# Fitting a minibinder to bacterial FtsE

This site on the bacterial cell division ATP-binding protein FtsE poses a mixed chemical problem. Exposed leucines and a phenylalanine lie among arginines and loops with open backbone groups, so a binder must cover nonpolar surface while supplying partners for the polar atoms it buries. All structures and outcomes here are computational predictions, not assay results.

Target sequence: MENLQTAPMIALNAIAKRYPGPSRDSAVVEALSNIDLTIAEGEIFGIIGKSGAGKSTLIRCINLLERPSAGQVVVAGRDLTSLSDAELRAARREIGMIFQHFNLLANRTVFANVALPLELAGVPRAEIAARVDPLLELVGLAAQRDRYPSQLSGGQKQRVGIARALASRPKVLLCDEATSALDPETTRSILALLRDINRRLKLTIVVITHEMQVIKDLCDRVAVLDHGRIVESGRVFEVFTSPTQPMTKTLIADVIGHELPEGLLERLAQPHLQKGGQVVRLFFTGASADAPLMSALTRQFGLDVNILHGQIDEIQGEPFGSLLVLLEGDVANRQDALTWLDQQGIRTEVVNVA

Starting 88-residue minibinder: MEKEKIIVRVDDKEIVIDPDDSVVDLLDVFRDLNYSPSFYEGEIVFELLDDSDDDGSTTFKIGDKVVRISGDDLSKYKNLKEFLKKLR

A model of the two together, with the target as the first chain:
């Protein structure tokens, strides 16, 4: 039985982007190579990578501020790559953009800043308040309606920018480092707003950021760019808890917390802690997090289990974590236990002290 | 003292812009909204020909003159009023 609706909101088909080199004799710079990407309607999709990986080029190709050198861009079922410049400008108005810089007009009120795209679209003056006031409620700025940007915090300025981007009822919102200039508390507030907008409006959101915590907290799926290529993609939970690429492991290391304390490794080297046992690291995720691991190791395999270190975390309510344990008991029983753990979907890593 | 207003025309629609607004912020806002405005100060028309994100330069046509201004030079103007006066 087939689904009734499966068309992506954004489809990039074999996208490439090349620039002339920095000098006349330099080789052509290929900023993007053979990018295939789909983003579902109502999805929050993240794009990450090191500086220079092609992230900004990719987001600019989505709204064709940068025309790709090859391939096709489809947004909301419309092939943007086939449009004339005039048609493209009109189509891009269906795509909202949020940047790190606030870009507000200092001599317009909050209301007037949000109203600007409606004025430019020719919306009758009598209808503008009916369109803008609900947006101000949505972003929590109803009380600041008649204030000016100089009277706003950085977080409030960003909320004005978000409301303005939504004024034309876009189908897609592109966020290019939208929280990078904000302090952590303000960042969390803006991310909560973006999630609320996504849920209420079913708005498709694409997020470019170098801050992995933003991806962890906000995004449904993620793509990892490296040297202009997508090297890994999938659900944030899967990509972050079971990364397959070295680049991905490096990018997420600080937010997943798999590092052991330095002093712990030194204590594990002490002979009295390792007599008669084996130090093993257990990695568990959602489904495997429900297993009664300690009870099974003791009851089923007759092992003495000492928990040396543990860390449990969540990605958007889905649990994962690791335990570092000392397994003491018969060697055959320890091996049986490791086999059983693997069968339960629990990844194990024997800590090699020899 | 009463401020002179700048009229911005886009796709046959006109809006009023405060001449004390930052020219950089104004161009950035229109770029973000995907509009290419023409600015009117009285009968003088300042036609935006090119607003390149790549090198940050902006090109205007004023009657028979064509003026290209780098992003660094553009940021030196305090507001739209001073900027348009320099282009004349």
């Amino acid at each position: 039985m087939e689904n009734l609706q499966t068309a992506p909101m954004i489809a990039l088909n074999a996208i490439a982007k090349r620039y002339p080199g920095p000098s006349r004799d330099s080789a052509v710079v290929e900023a993007l190579s053979n990018i295939d990407l789909t983003i579902a309607e109502g999805e929050i999709f993240g794009i990450i990578g090191k500086s220079g990986a092609g992230k900004s080029t990719l987001i600019r190709c989505i709204n064709l501020l940068e025309r790709p050198s090859a391939g096709q861009v489809v947004v909301a079922g419309r092939d943007l790559t086939s449009l004339s410049d005039a048609e493209l400008r009109a189509a891009r108005r269906e795509i909202g953009m949020i940047f790190q810089h606030f870009n507000l007009l200092a001599n317009r009120t909050v209301f007037a800043n949000v109203a600007l795209p409606l004025e430019l679209a020719g919306v009758p003056r009598a209808e503008i308040a009916a369109r803008v006031d609900p947006l101000l409620e949505l972003v929590g700025l109803a009380a600041q309606r008649d204030r000016y940007p100089s009277q706003l915090s950085g977080g409030q300025k960003q909320r004005v920018g978000i409301a303005r981007a939504l004024a034309s009822r876009p189908k897609v919102l592109l966020c290019d480092e939208a929280t990078s200039a904000l302090d952590p508390e303000t960042t969390r507030s803006i991310l909560a707003l973006l999630r609320d907008i996504n849920r209420r409006l079913k708005l498709t959101i694409v997020v470019i950021t170098h801050e992995m915590q933003v991806i962890k907290d906000l995004c449904d799926r993620v793509a990892v760019l490296d040297h202009g290529r997508i090297v890994e993609s999938g659900r944030v939970f899967e990509v972050f808890t079971s990364p397959t690429q070295p680049m991905t492991k490096t990018l997420i290391a600080d937010v997943i917390g798999h590092e052991l304390p330095e002093g712990l490794l030194e204590r594990l080297a002490q002979p009295h802690l390792q007599k008669g046992g084996q130090v093993v690291r257990l990695f568990f995720t959602g489904a495997s997090a429900d297993a009664p691991l300690m009870s099974a190791l003791t009851r089923q395999f007759g092992l003495d289990v000492n928990i040396l270190h543990g860390q449990i975390d969540e990605i958007q309510g889905e649990p994962f974590g690791s335990l570092l344990v000392l397994l003491e008991g018969d060697v055959a029983n320890r091996q049986d236990a490791l086999t059983w753990l693997d069968q339960q979907g629990i990844r194990t890593e024997v800590v090699n002290v020899a | 003292m009463e401020k002179e207003k700048i009229i911005v025309r886009v796709d046959d629609k006109e809006i009023v812009i405060d001449p004390d607004d930052s020219v950089v912020d104004l161009l950035d806002v229109f770029r973000d909204l995907n509009y290419s405005p023409s600015f009117y100060e009285g009968e003088i028309v300042f036609e935006l020909l090119d607003d390149s994100d790549d090198d940050g330069s902006t090109t205007f046509k004023i009657g028979d003159k064509v003026v290209r201004i780098s992003g660094d030079d553009l940021s030196k103007y305090k507001n739209l009023k001073e900027f348009l006066k320099k282009l004349r």

Initially, the binder's first helix lays Leu26, Val29, Phe30 and Leu33 across target Leu105, Leu116 and Leu120. Its second strand runs past target Arg108, Glu119 and Gly122.

## I17L/L26F

With I17L/L26F, predicted binding is weaker than for the starting design, which remains the current lead. Binder Ile17, on the second strand, originally grazes target Leu105 and Arg108, while helical Leu26 rests against the same leucine. The variant has no reliable pose. A phenyl ring may crowd this spot, but either replacement could be responsible.

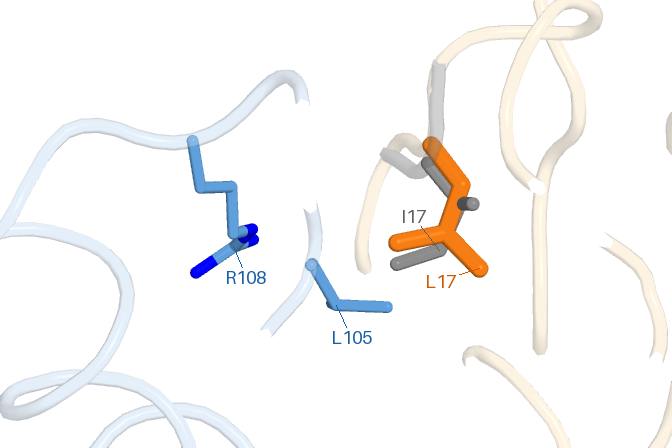
I17L beside target Leu105 and Arg108, with the old side chain gray, the new one orange and target residues blue. Throughout, dashed lines are the polar contacts of just the one model drawn; some don't hold up in repeat predictions, and the text doesn't count them.

## L26V

L26V alone is predicted to boost binding and becomes the current lead. Binder Val26 keeps the leucine's contact with target Leu105. A shorter hydrophobe perhaps fits more comfortably, although the unchanged contact does not explain the gain.

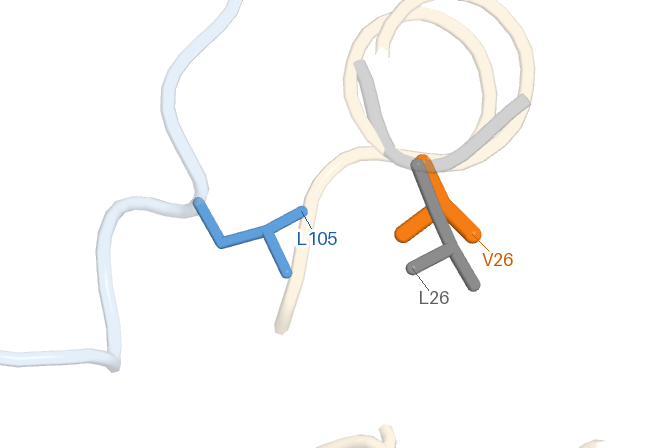
L26V next to target Leu105.

## K13N/D54P

Predicted affinity rises with K13N/D54P, and both replacements carry forward. On the second strand, binder Lys13 lies against target Gly122; Asn13 preserves that contact and adds a hydrogen bond to the backbone of target Leu120. Binder Pro54, in a loop, brushes target Glu66, where aspartate had no lasting partner. The new bond is a plausible cause, though proline could also help by stiffening its loop.

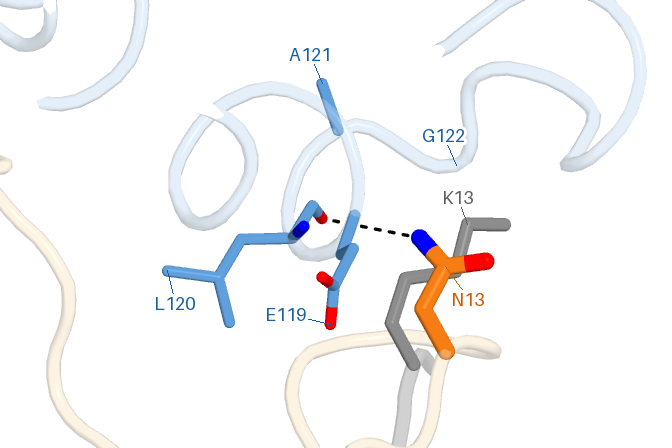
K13N with target Glu119, Leu120, Ala121 and Gly122.

## I15L/N34D

I15L/N34D scores about level with the current lead and is set aside. Binder Leu15 retains isoleucine's contacts with target Glu119 and Leu120 and also reaches Leu116. Just beyond the helix, binder Asp34 trades asparagine's hydrogen bonds and packing with target Arg92 for a salt bridge, while binder Tyr35 gains a hydrogen bond to target Arg93. The gains may simply balance the losses.

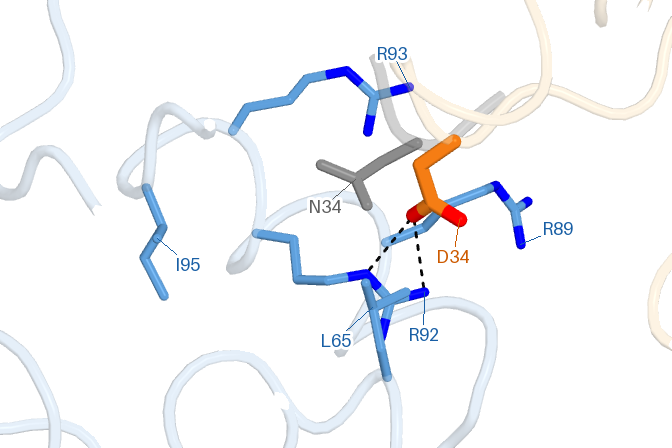
N34D among target Leu65, Arg89, Arg92, Arg93 and Ile95.

## I17E/V29I

The I17E/V29I variant is less likely to bind, by the model, and is dropped. Binder Glu17 forms a salt bridge with target Arg108, and binder Ile29 adds target Leu104 to valine's contacts. However, binder Val16 loses its backbone hydrogen bond to that arginine, and binder Asp21 loses packing and a backbone bond with target Asn107. The new contacts seem to come at the expense of more useful ones.

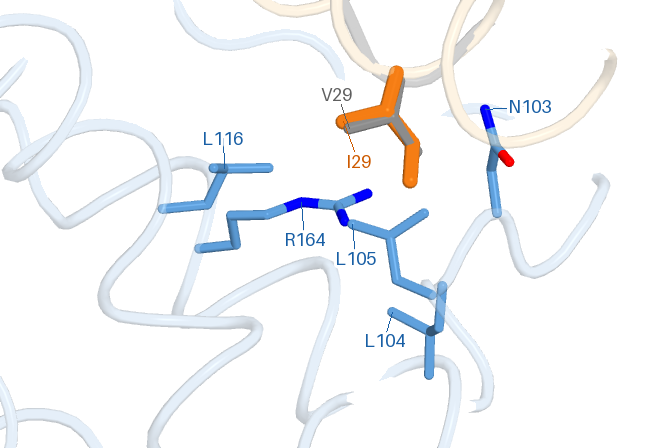
V29I with target Asn103, Leu104, Leu105, Leu116 and Arg164.

## D21E/D32E

Lengthening two acids with D21E/D32E makes predicted binding stronger, and both are kept. In the loop before the helix, binder Asp21 engages only target Asn107, whereas Glu21 hydrogen-bonds to the backbone of target Ala106 and Asn107 and touches Leu105. In the helix, binder Glu32 stays against target Phe99 and adds a hydrogen bond to target Asn103 and a salt bridge with Arg164. Binder Pro54 also meets target Tyr19. An extra methylene probably brings each carboxylate within reach of its partners, though their contributions cannot be separated.

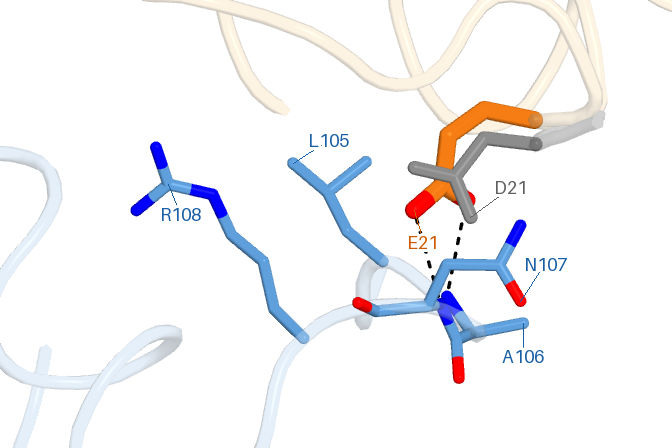
D21E alongside target Leu105, Ala106, Asn107 and Arg108.

## V10M/D18I

Predicted affinity falls sharply with V10M/D18I, so the current lead stands. Binder Val10, on the first strand, only skims target Leu120, and loop residue Asp18 lies against target Asn107. The variant cannot be placed with confidence. Methionine might disturb the binder's own packing, or isoleucine might suit the polar neighbor poorly.

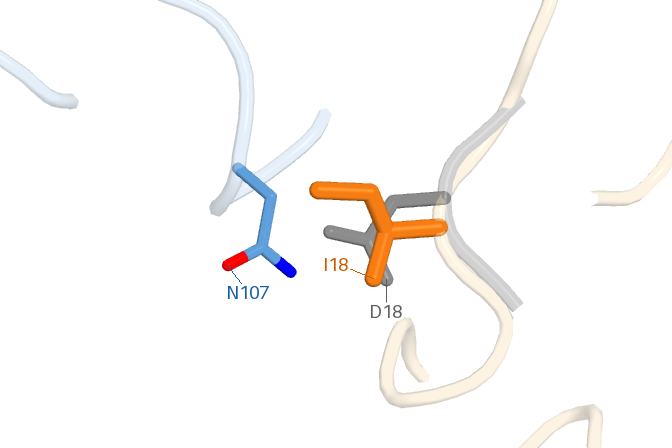
D18I near target Asn107.

## N34Q/S52L

N34Q/S52L leaves predicted binding essentially unchanged and is not retained. Binder Gln34 gives up asparagine's hydrogen bonds to target Arg92, still leans on it, and bonds instead to target Asn63 and the Ile95 backbone. Binder Leu52, in a loop, loses serine's faint contact with target Leu65. Elsewhere, binder Val10 settles against target Leu120 while binder Tyr35 leaves target Arg93, suggesting an even exchange overall.

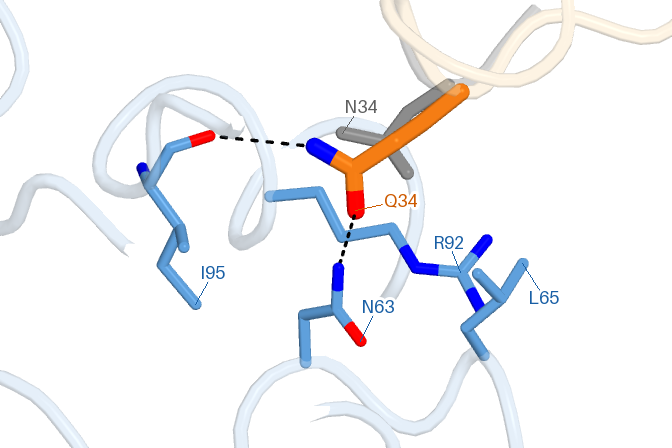
N34Q with target Asn63, Leu65, Arg92 and Ile95.

## N34Q/T58A

N34Q/T58A scores above the current lead and replaces it. Binder Gln34 makes the same new hydrogen bonds and now also packs against target Asn63. Binder Asp11 switches its salt bridge from target Arg93 to Arg89, and binder Glu32 gains contact with target Ile98. Binder position 58, on the fifth strand, has no steady target contact as either residue. Because the previous glutamine variant is neutral, the accompanying replacement appears to matter, perhaps indirectly.

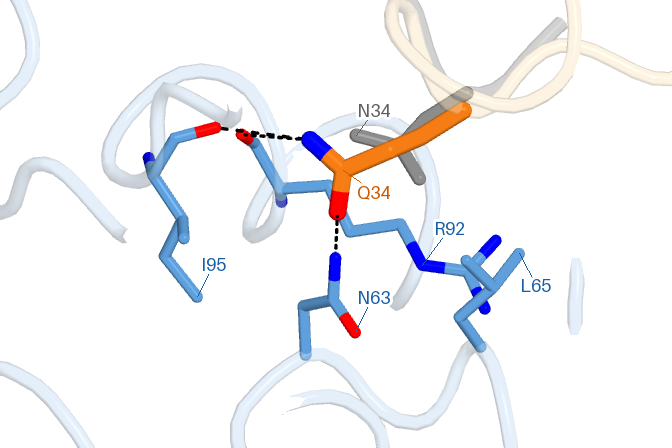
N34Q surrounded by target Asn63, Leu65, Arg92 and Ile95.

## I15A/D25Q

By the model, I15A/D25Q is more likely to bind, and it becomes the current lead. Binder Ala15, though smaller, still touches target Glu119 and Leu120. In the helix, binder Asp25 hardly reaches target Leu104 and Leu105, but Gln25 hydrogen-bonds to the backbone of target Phe102 and Leu104 and lies against Asn103. Binder Val16 also recovers its backbone bond to target Arg108. A longer, neutral amide can both donate and accept hydrogen bonds, which likely suits this loop, while alanine may let the strand settle.

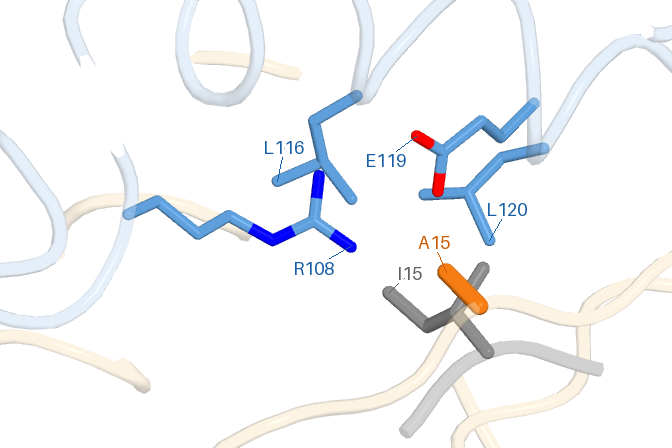
I15A facing target Arg108, Leu116, Glu119 and Leu120.

## S52F/D53A

Predicted affinity holds steady with S52F/D53A, and neither replacement is kept. Binder Phe52 rests on target Leu65, whereas serine only grazes target Glu66. Binder position 53 has no lasting contact before or after. Extra nonpolar contact from this loop apparently adds little.

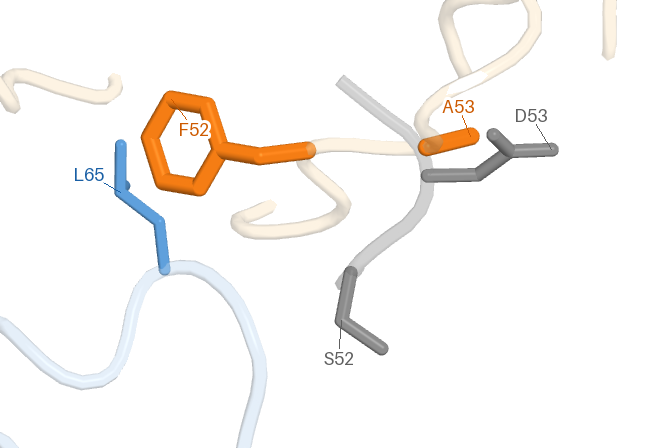
S52F and D53A near target Leu65.

## V8N/N13L

V8N/N13L scores far below the current lead and is discarded. No dependable pose emerges. Leucine cannot reproduce a side-chain hydrogen bond from binder Asn13 to the target Leu120 backbone. Binder Val8, on the first strand, scarcely meets that leucine, so a polar replacement may instead unsettle the binder's fold. Either change could account for the drop.

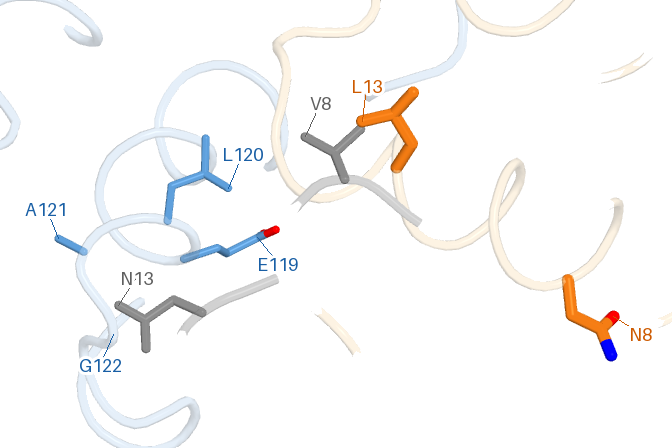
N13L and V8N laid onto the earlier design's pose, with target Glu119, Leu120, Ala121 and Gly122.

## E21R/E32D

E21R/E32D is predicted to diminish binding greatly, leaving the current lead in place. Binder Arg21 bonds to the target Leu104 backbone but abandons glutamate's bonds to target Ala106 and Asn107. Binder Asp32 keeps its links to target Asn103 and Arg164, yet loses Ile98 and the bond to the Phe99 backbone. Binder Gln25 also loses its bond to target Phe102. Reversing one charge and shortening the other side chain probably disrupts a network that the surviving salt bridge cannot replace.

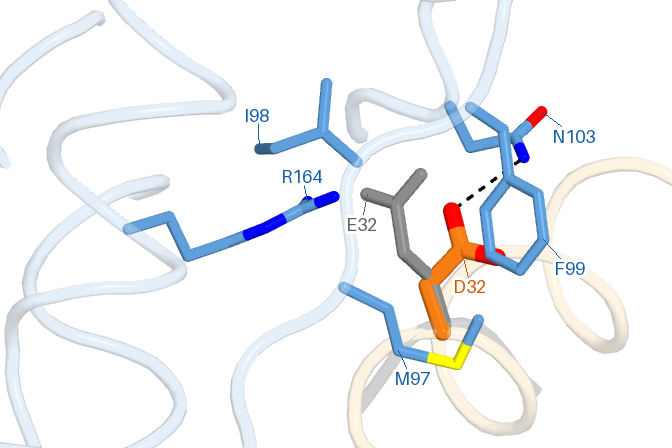
E32D with target Met97, Ile98, Phe99, Asn103 and Arg164.

## The resulting design

The best design combines K13N/I15A/D21E/D25Q/L26V/D32E/N34Q/D54P/T58A. Its predicted binding is far stronger than the starting design's, and its interface is modelled with confidence.

Final sequence: MEKEKIIVRVDDNEAVIDPDESVVQVLDVFRELQYSPSFYEGEIVFELLDDSDPDGSATFKIGDKVVRISGDDLSKYKNLKEFLKKLR

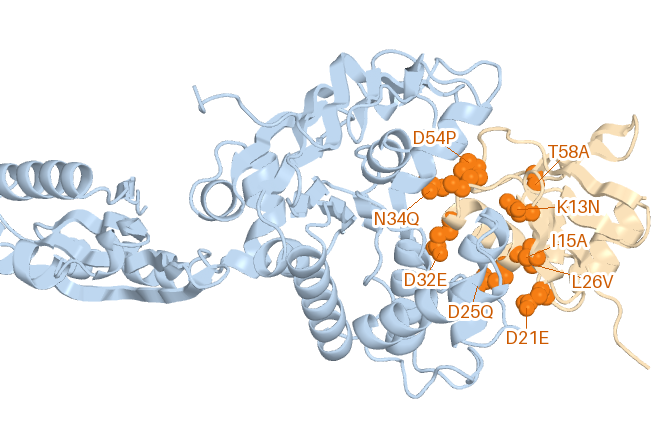
The final complex, with the target pale blue, the binder pale orange and side chains that differ from the start as orange spheres.

## What FtsE wants from a binder

The predictions favor a hydrophobic center, with binder Val29, Phe30 and Leu33 covering target Leu105, Leu120 and Leu116. Valine is preferred to leucine at binder position 26, and alanine suffices at 15.

Around that center, they favor polar side chains that reach the target's backbone: asparagine at binder position 13, glutamine at 25 and 34, and glutamate at 21 and 32, the latter also pairing with target Arg164. These arrived in paired replacements, so their individual roles are inferred.

The same caution applies to what the predictions disfavor: added bulk at binder positions 10 and 26, hydrophobes at 13 and 18, a polar residue at 8, replacement of Ile17, and arginine at 21 with a shortened acid at 32. A new salt bridge appears to be a poor bargain when it costs hydrogen bonds along the target loop from Phe102 to Arg108.